# Tuning a nanobody against the ribosomal silencing factor RsfS

The target was RsfS from Spirochaetaceae, possibly a single domain of it: MENVVINDVLTLAKEIEGLKGSNTLALNLMEHCSWTSYFIITTCSSNAHLKGVVNEIRGKIHSMGYSIKQNRKNTGDSNWVLLDCGDFIIHLMNDELREYYNLEELWKDSEVVYSSSSNVS

The starting binder was a 118-residue nanobody: EVQLQASGGGLVQPGGSLRLSCAASGIIGSIDIFSWYRQAPGKQREVVATILFDYITLYQDSVEGRFTISRDMAKNTVYLQMNSLKPEDTAVYFCNAHVSDDGLSNYWGQGTQVTVSS

Predicted complex (target, then binder):
Amino acid sequence: MENVVINDVLTLAKEIEGLKGSNTLALNLMEHCSWTSYFIITTCSSNAHLKGVVNEIRGKIHSMGYSIKQNRKNTGDSNWVLLDCGDFIIHLMNDELREYYNLEELWKDSEVVYSSSSNVS
Amino acid sequence: EVQLQASGGGLVQPGGSLRLSCAASGIIGSIDIFSWYRQAPGKQREVVATILFDYITLYQDSVEGRFTISRDMAKNTVYLQMNSLKPEDTAVYFCNAHVSDDGLSNYWGQGTQVTVSS
């Protein structure tokens, strides 16, 4: 059976791009992770931008029928926000943390199902 | 000084189990990502398992269902439970940690040898 969650992932990735999230990627993790099926990873230009994107997409997530699970990873002002929607997890970061954690390179053999940028050379 | 000390390797027969441990000391702040890598002779080092924070786990396809990564938040220690071991799991296993408040540095442990042979 096809995984209908991917259509929702693609929709959210496009929504995030429309809100000016940069270098937005979606990775298929079904072969690597039993916890979730997809990561959506995006870069925000500031904490205010990051909070604005979160506020806008929260309503979209709920309208698609997902709930955002509470987590305790953030302990102050957050430069890395994680929205755990069960079937997918959204990571919003600033540039510095995006480069430092480099989640997409760590698991680079995962299938890329969405990319907002072409090959950067 | 930050140090990652990996242990728990050894010689086992196919189908056996080992539990690797990697304790981080000298950390000021938090470890956001722990990973286990392995390197077999003549091969490049490859990621085997990753744990983000305390719960999001990812595995290489060849070990999924057989290996379990976990961590003890209080001890800054990551574990790799390796079950149903196969000869192709033979490698030196290394732990890696990404630390959030030490200049955004990642650290490597010394390897521990795992040998699966009858």
């Amino acid at each position: 059976m096809e995984n209908v969650v991917i259509n929702d992932v693609l929709t959210l990735a496009k929504e995030i791009e429309g809100l000016k999230g940069s270098n937005t990627l979606a990775l298929n993790l079904m072969e690597h992770c039993s916890w979730t099926s997809y990561f959506i990873i995006t870069t925000c230009s500031s904490n205010a931008h990051l909070k604005g994107v979160v506020n806008e997409i929260r309503g979209k997530i709920h309208s698609m029928g997902y709930s955002i699970k509470q987590n305790r990873k953030n302990t102050g002002d957050s430069n890395w926000v994680l929205l755990d929607c069960g079937d997918f997890i959204i990571h919003l970061m600033n540039d510095e943390l995006r480069e430092y954690y480099n989640l997409e390179e760590l698991w680079k053999d995962s299938e890329v199902v969405y990319s907002s940028s072409s090959n950067v050379s | 000084e930050v140090q990652l000390q990996a242990s728990g390797g050894g010689l086992v027969q196919p189908g056996g189990s080992l539990r690797l441990s990697c304790a981080a000391s000298g950390i000021i702040g938090s470890i956001d990502i722990f990973s286990w890598y392995r390197q077999a002779p003549g091969k490049q080092r490859e990621v085997v398992a990753t744990i983000l924070f305390d719960y999001i786990t990812l595995y290489q396809d060849s070990v999924e269902g057989r290996f379990t990564i976990s961590r003890d938040m209080a001890k800054n220690t990551v574990y790799l439970q390796m079950n149903s071991l196969k000869p192709e799991d033979t490698a030196v296993y290394f732990c890696n940690a990404h630390v959030s408040d030490d200049g955004l540095s990642n650290y490597w442990g010394q390897g521990t040898q795992v040998t699966v042979s009858s």

The site on RsfS spanned a strand surface (Phe39, Trp80, Leu82, Asp84, Ile89), a helical stretch (Glu96 to Leu106) with Trp107 just beyond it, and loops around His32 and Lys73. The nanobody met it with all three CDRs and a little framework. Numbering runs sequentially along each chain and follows no antibody scheme.

Every structure and binding effect here came from a prediction model, so treat them as plausible guesses that were never measured. Each mutant was built on, and compared with, the best design so far, called the baseline.

## CDR3 and the helix

The first mutation was p.Leu104Asp, at a CDR3 leucine that lay against the target's Glu96, Leu97 and Tyr100. It was predicted to be deleterious, and the model could not place the mutant with confidence. Aspartate probably gave up a greasy contact while bringing a negative charge close to Glu96.

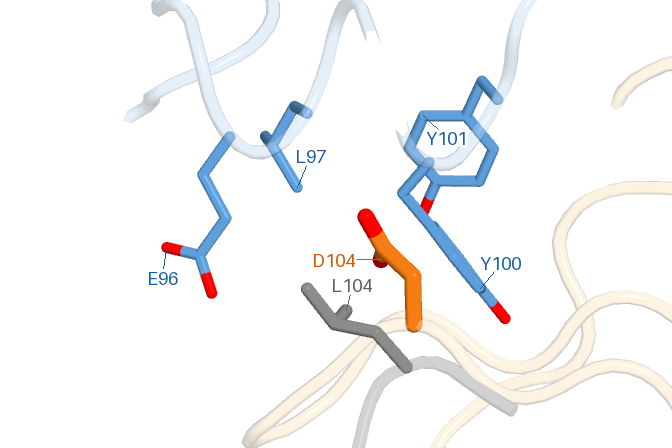
The p.Leu104Asp mutant overlaid on the baseline pose near Glu96, Leu97 and Tyr100, with the old side chain in gray, the new one in orange and target residues in blue. Only one of the repeated predictions is pictured each time, with dashes for its possible hydrogen bonds; some don't hold up in repeat predictions, and the text doesn't count them.

## CDR2 and its neighbors

In CDR2, p.Leu58Phe changed a residue nestled among the target's Leu29, Phe39 and Trp107. The mutant scored below the baseline and had no reliable pose. Phenylalanine is also hydrophobic, so the likely problem was fitting a larger, rigid ring into that space.

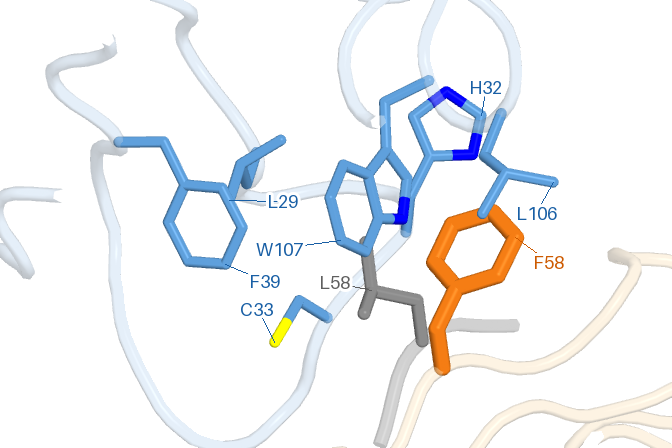
The p.Leu58Phe mutation beside target Leu29, Phe39 and Trp107.

The double mutant p.Thr50Leu + p.Leu58Phe also replaced a threonine that touched the target's Leu106 and Trp107 and hydrogen-bonded to the latter. It too scored below the baseline, with an uncertain placement. Leucine cannot make that side-chain bond, but Phe58 had already been unfavorable alone, so the part played by Leu50 remained unclear.

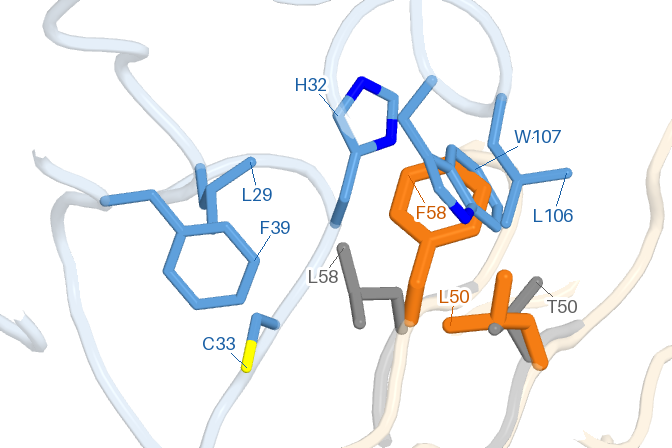
The p.Thr50Leu + p.Leu58Phe mutant laid onto the baseline pose near target Phe39, Leu106 and Trp107.

Next came p.Ile33Val + p.Tyr59Arg. Ile33, in CDR1, rested on the target's Tyr101, while Tyr59 used its backbone to hydrogen-bond with the target's His32. The pair was predicted to be neutral and was not kept. Val33 touched both Trp80 and Tyr101, and Arg59 preserved the backbone bonds, though the binder's Asp61 lost its bond to His32. Backbone contacts can survive a very different side chain, which may explain the tolerance at 59.

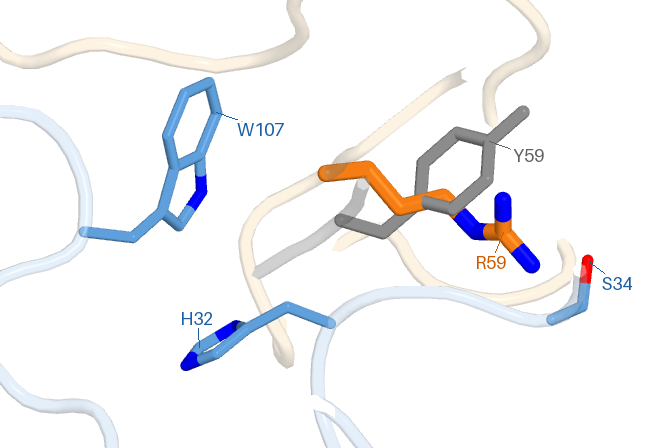
The p.Tyr59Arg mutation with target His32, Ser34 and Trp107.

With p.Leu58Ser, the leucine between the target's Leu29, Phe39 and Trp107 became small and polar. This was predicted to be strongly deleterious, and no convincing pose emerged. Serine would presumably leave a gap and put a hydroxyl in oily surroundings.

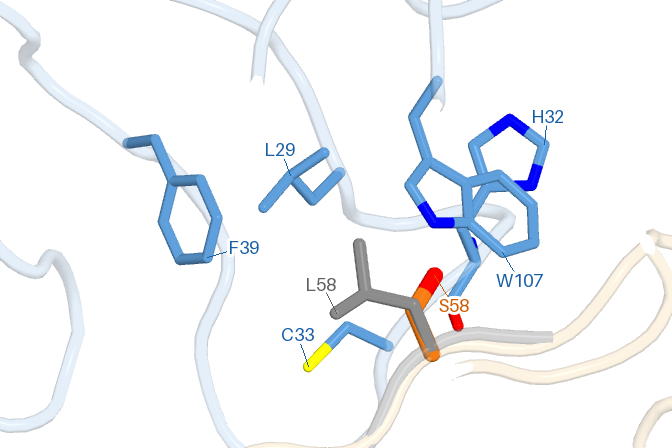
The p.Leu58Ser mutant superposed on the baseline pose among target Leu29, Phe39 and Trp107.

The mutation p.Thr50Phe put an aromatic ring in place of the threonine that contacted the target's Leu106 and bonded to Trp107. It scored below the baseline, leaving the binding mode in doubt. Crowding, loss of the hydroxyl, or both could have been responsible.

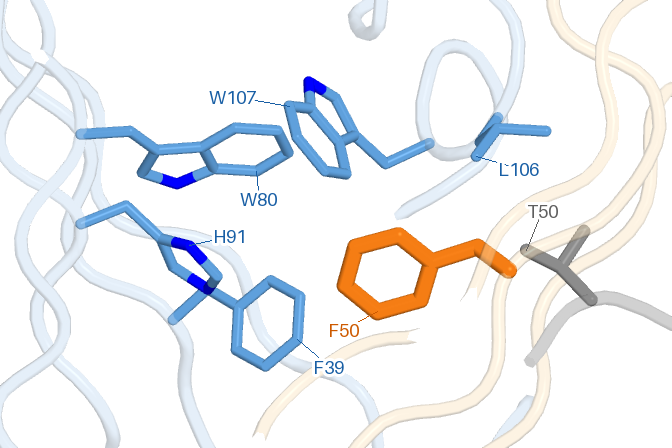
The p.Thr50Phe mutation near target Phe39, Leu106 and Trp107.

The binder's Tyr55 leaned on the target's Trp35 and hydrogen-bonded to Asp84, and p.Tyr55Phe removed only its hydroxyl. The mutant scored far below the baseline and could not be positioned reliably. Since the ring remained, the result pointed to the bond with Asp84 as an important anchor. A carboxylate at an interface is costly to cover without giving it a partner.

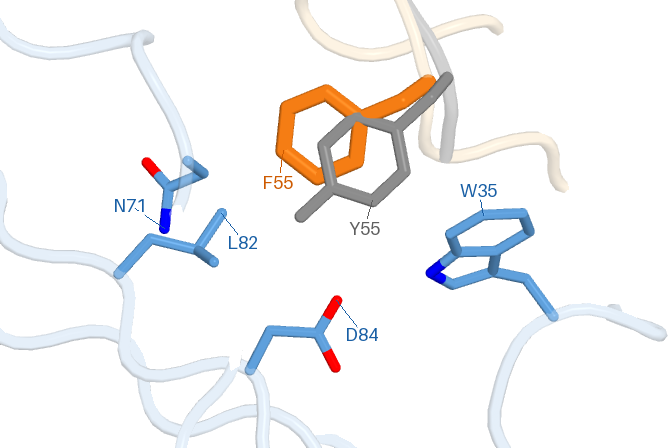
The p.Tyr55Phe mutant overlaid on the baseline pose beside target Trp35, Leu82 and Asp84.

## The helical face

Back in CDR3, p.Leu104Tyr replaced the leucine that lay on the target's Glu96, Leu97 and Tyr100. It was predicted to be neutral, so the baseline stood. Tyr104 still met Leu97 and Tyr100, though no longer Glu96, and the binder's Leu58 picked up a contact with His32. Unlike aspartate, tyrosine offered a broad nonpolar face, which seemed to be enough here.

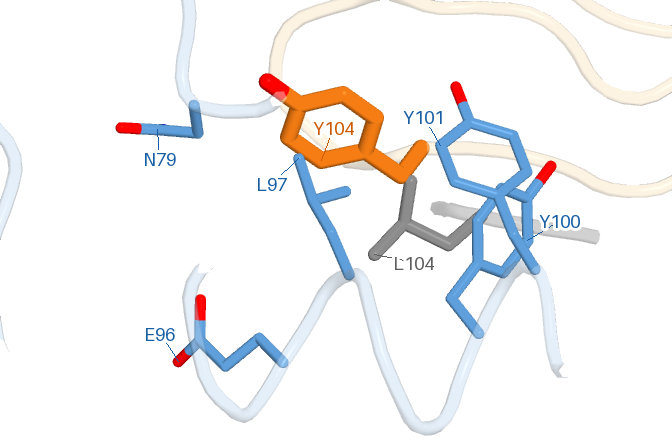
The p.Leu104Tyr mutation with target Glu96, Leu97 and Tyr100.

## The strand surface and its rim

At the tip of CDR2, p.Phe53Leu trimmed a ring that sat against the target's Lys73, Trp80 and Leu82. The mutant scored above the baseline and took its place. Leu53 kept those partners and added Asn71. CDR1 also engaged more closely: the backbone of Ile31 bonded to the target's Arg72, and Asp32 formed a salt bridge with Lys73 and touched Trp80. The binder's Ile56 did lose contact with Phe39. The smaller side chain may have let the target's basic loop settle against CDR1.

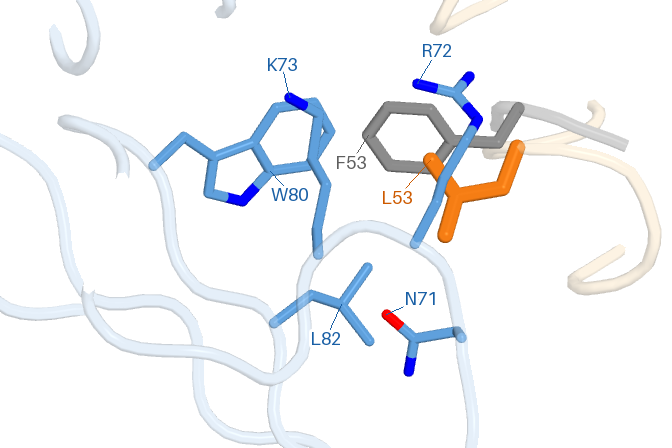
The p.Phe53Leu mutation among target Asn71, Arg72, Lys73, Trp80 and Leu82.

In this new baseline, Leu58 touched the target's Cys33 as well as Leu29, Phe39 and Trp107. Changing it by p.Leu58Pro was predicted to be strongly deleterious, with no trustworthy pose. Proline has a shorter reach and constrains the backbone, so it might both underfill the pocket and disturb the bonds made by neighboring Tyr59.

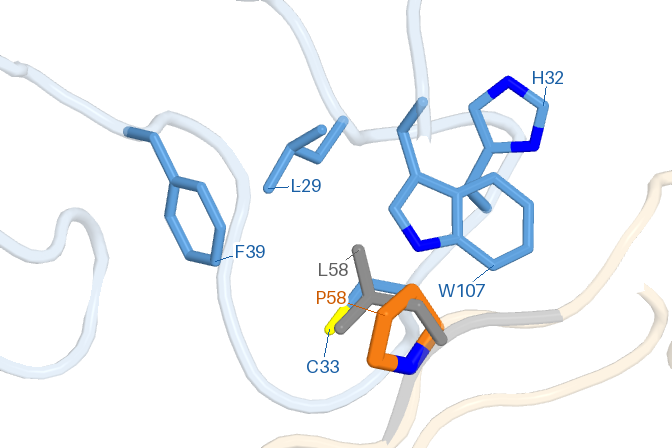
The p.Leu58Pro mutant laid onto the baseline pose near target Leu29, Cys33, Phe39 and Trp107.

## CDR2 and CDR3 together

The pair p.Thr57His + p.Leu104Asn altered a threonine that only grazed the target's His32 and Cys33, along with the leucine on Glu96, Leu97 and Tyr100. It scored far below the baseline, and the model did not settle on a complex. A small polar residue at 104 echoed the aspartate result, but His57 was never tested alone and could have contributed.

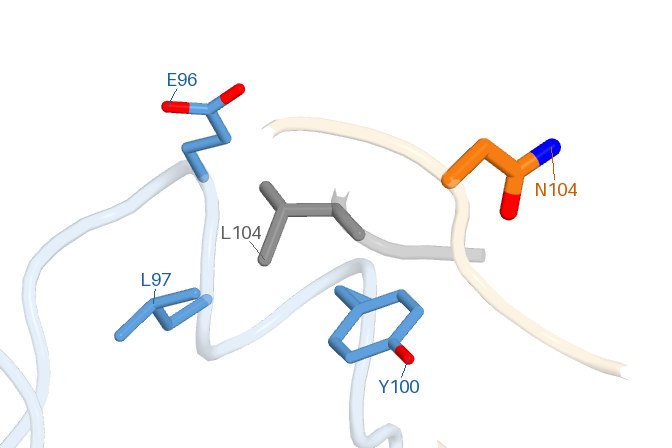
The p.Leu104Asn mutation overlaid on the baseline pose with target Glu96, Leu97 and Tyr100.

In p.Leu58Tyr + p.Val99Phe, rings replaced the leucine beside the target's Phe39 and Trp107 and a valine whose backbone bonded to Tyr100. The combination was predicted to be strongly deleterious, and its pose was unresolved. Tyr58 plausibly crowded the pocket, as suspected for phenylalanine, although the two mutations could not be separated.

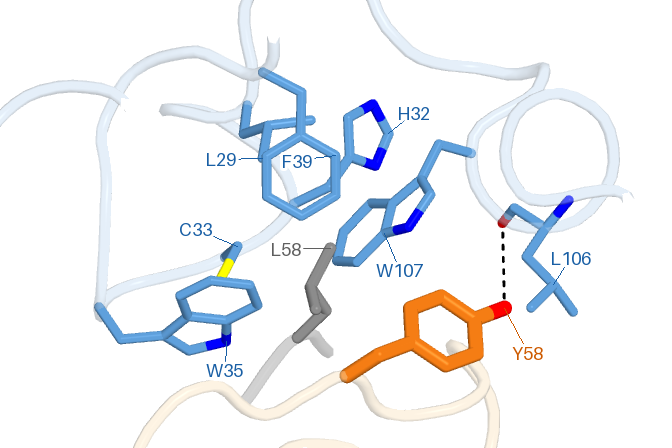
The p.Leu58Tyr mutation surrounded by target Leu29, Cys33, Phe39 and Trp107.

## Around the target's Tyr100 and Tyr101

The binder's Ser35 had no consistent target contact, while its His98 lay on Tyr100 and Tyr101. Changing both, p.Ser35Thr + p.His98Lys, was predicted to be beneficial, and this mutant became the baseline. Thr35 brushed the target's Leu106, and Lys98 stayed on both tyrosines. Elsewhere, the binder's Leu52 contacted Leu103 and its Leu58 contacted His32, while Leu104 slipped off Leu97. Lysine can lay its chain and charged tip against aromatic rings, and threonine adds a methyl group for packing, but neither could be credited alone.

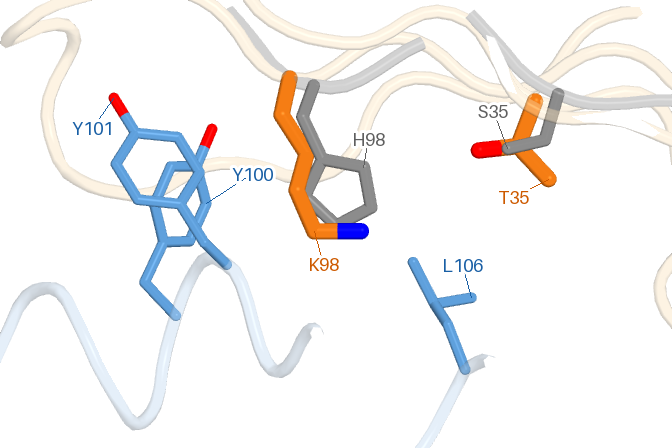
The p.Ser35Thr + p.His98Lys mutations beside target Tyr100, Tyr101 and Leu106.

## The loops at Lys73 and His32

The reversion p.Leu53Phe replaced the leucine touching the target's Asn71, Lys73, Trp80 and Leu82. It scored below the baseline, so leucine stayed. Phe53 lost Asn71, and the target's Arg72 lost both its backbone bond with Ile31 and a salt bridge it had by then formed with Asp32. Ile56 regained Phe39, and the binder's Arg71 no longer sat close to the like-charged Arg72, but these changes apparently did not compensate. This supported the idea that the smaller residue helped CDR1 reach the loop.

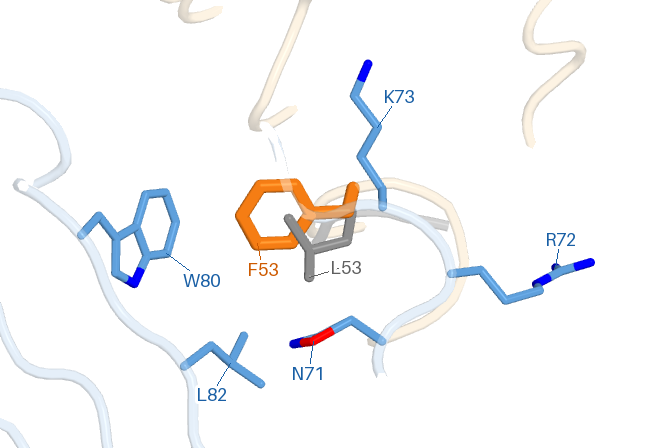
The p.Leu53Phe mutation with target Asn71, Arg72, Lys73, Trp80 and Leu82.

The mutation p.Tyr59Thr shortened the residue whose backbone bonded to the target's His32. It scored level with the baseline and was set aside. Thr59 made the same bonds, as Arg59 had, again suggesting that the main chain did the work.

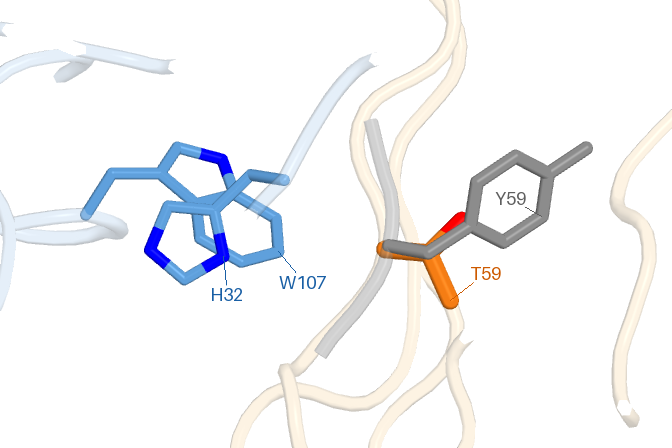
The p.Tyr59Thr mutation near target His32 and Trp107.

## CDR1 and the helix

In p.Ile33Met, methionine replaced the isoleucine resting on the target's Tyr101. The mutant scored above the baseline and was carried forward. Met33 kept Tyr101 and extended to Leu103, while the binder's Ile56 recovered Phe39 and its Ser100 gained a hydrogen bond to Tyr101. A longer, flexible side chain probably reached nonpolar surface that the branched isoleucine and valine had not.

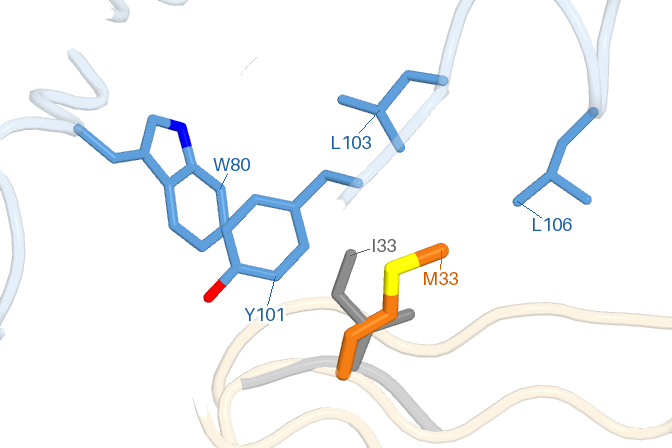
The p.Ile33Met mutation among target Trp80, Tyr101, Leu103 and Leu106.

## The resulting complex

The best design carried p.Ile33Met + p.Ser35Thr + p.Phe53Leu + p.His98Lys. It scored far above the starting nanobody, and its interface was predicted with confidence.

Its sequence was: EVQLQASGGGLVQPGGSLRLSCAASGIIGSIDMFTWYRQAPGKQREVVATILLDYITLYQDSVEGRFTISRDMAKNTVYLQMNSLKPEDTAVYFCNAKVSDDGLSNYWGQGTQVTVSS

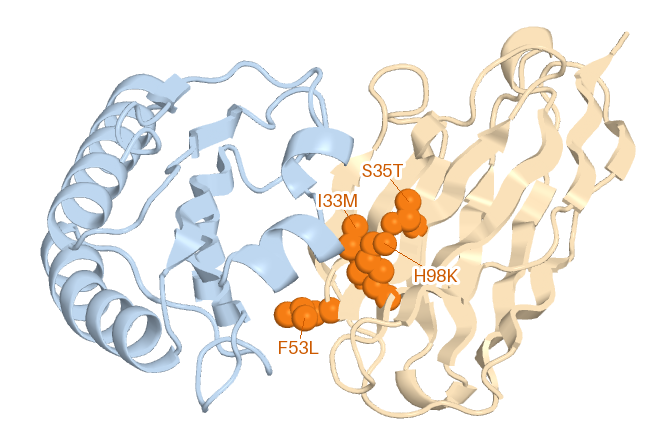
The whole final complex, with RsfS in pale blue, the nanobody in pale orange and side chains that differ from the start as orange spheres.

## What RsfS wants from a binder

The predictions favored a CDR2 closely fitted to the target's hydrophobic surface. Its key residues were Leu58 against Phe39 and Trp107, Tyr55 with its hydroxyl on Asp84, a compact Thr50 beside Trp107, and leucine in preference to phenylalanine at 53. The binder's Leu52 and Ile56 added packing but were never varied. Position 59 appeared to need only its backbone.

Along the target's helix, the predictions favored flexible methionine at binder position 33, Lys98 together with Thr35, and a sizable nonpolar surface at 104, from either leucine or tyrosine. The binder's Asp32, also never varied, supplied a negative charge for the target's Arg72 and Lys73.

The models argued against any tested replacement of Leu58, a bulky ring at 50, removal of the Tyr55 hydroxyl, and aspartate or possibly asparagine at 104. Extra hydrophobic bulk was no guarantee of better predicted binding, and the shape of each side chain seemed to matter as much as its chemistry.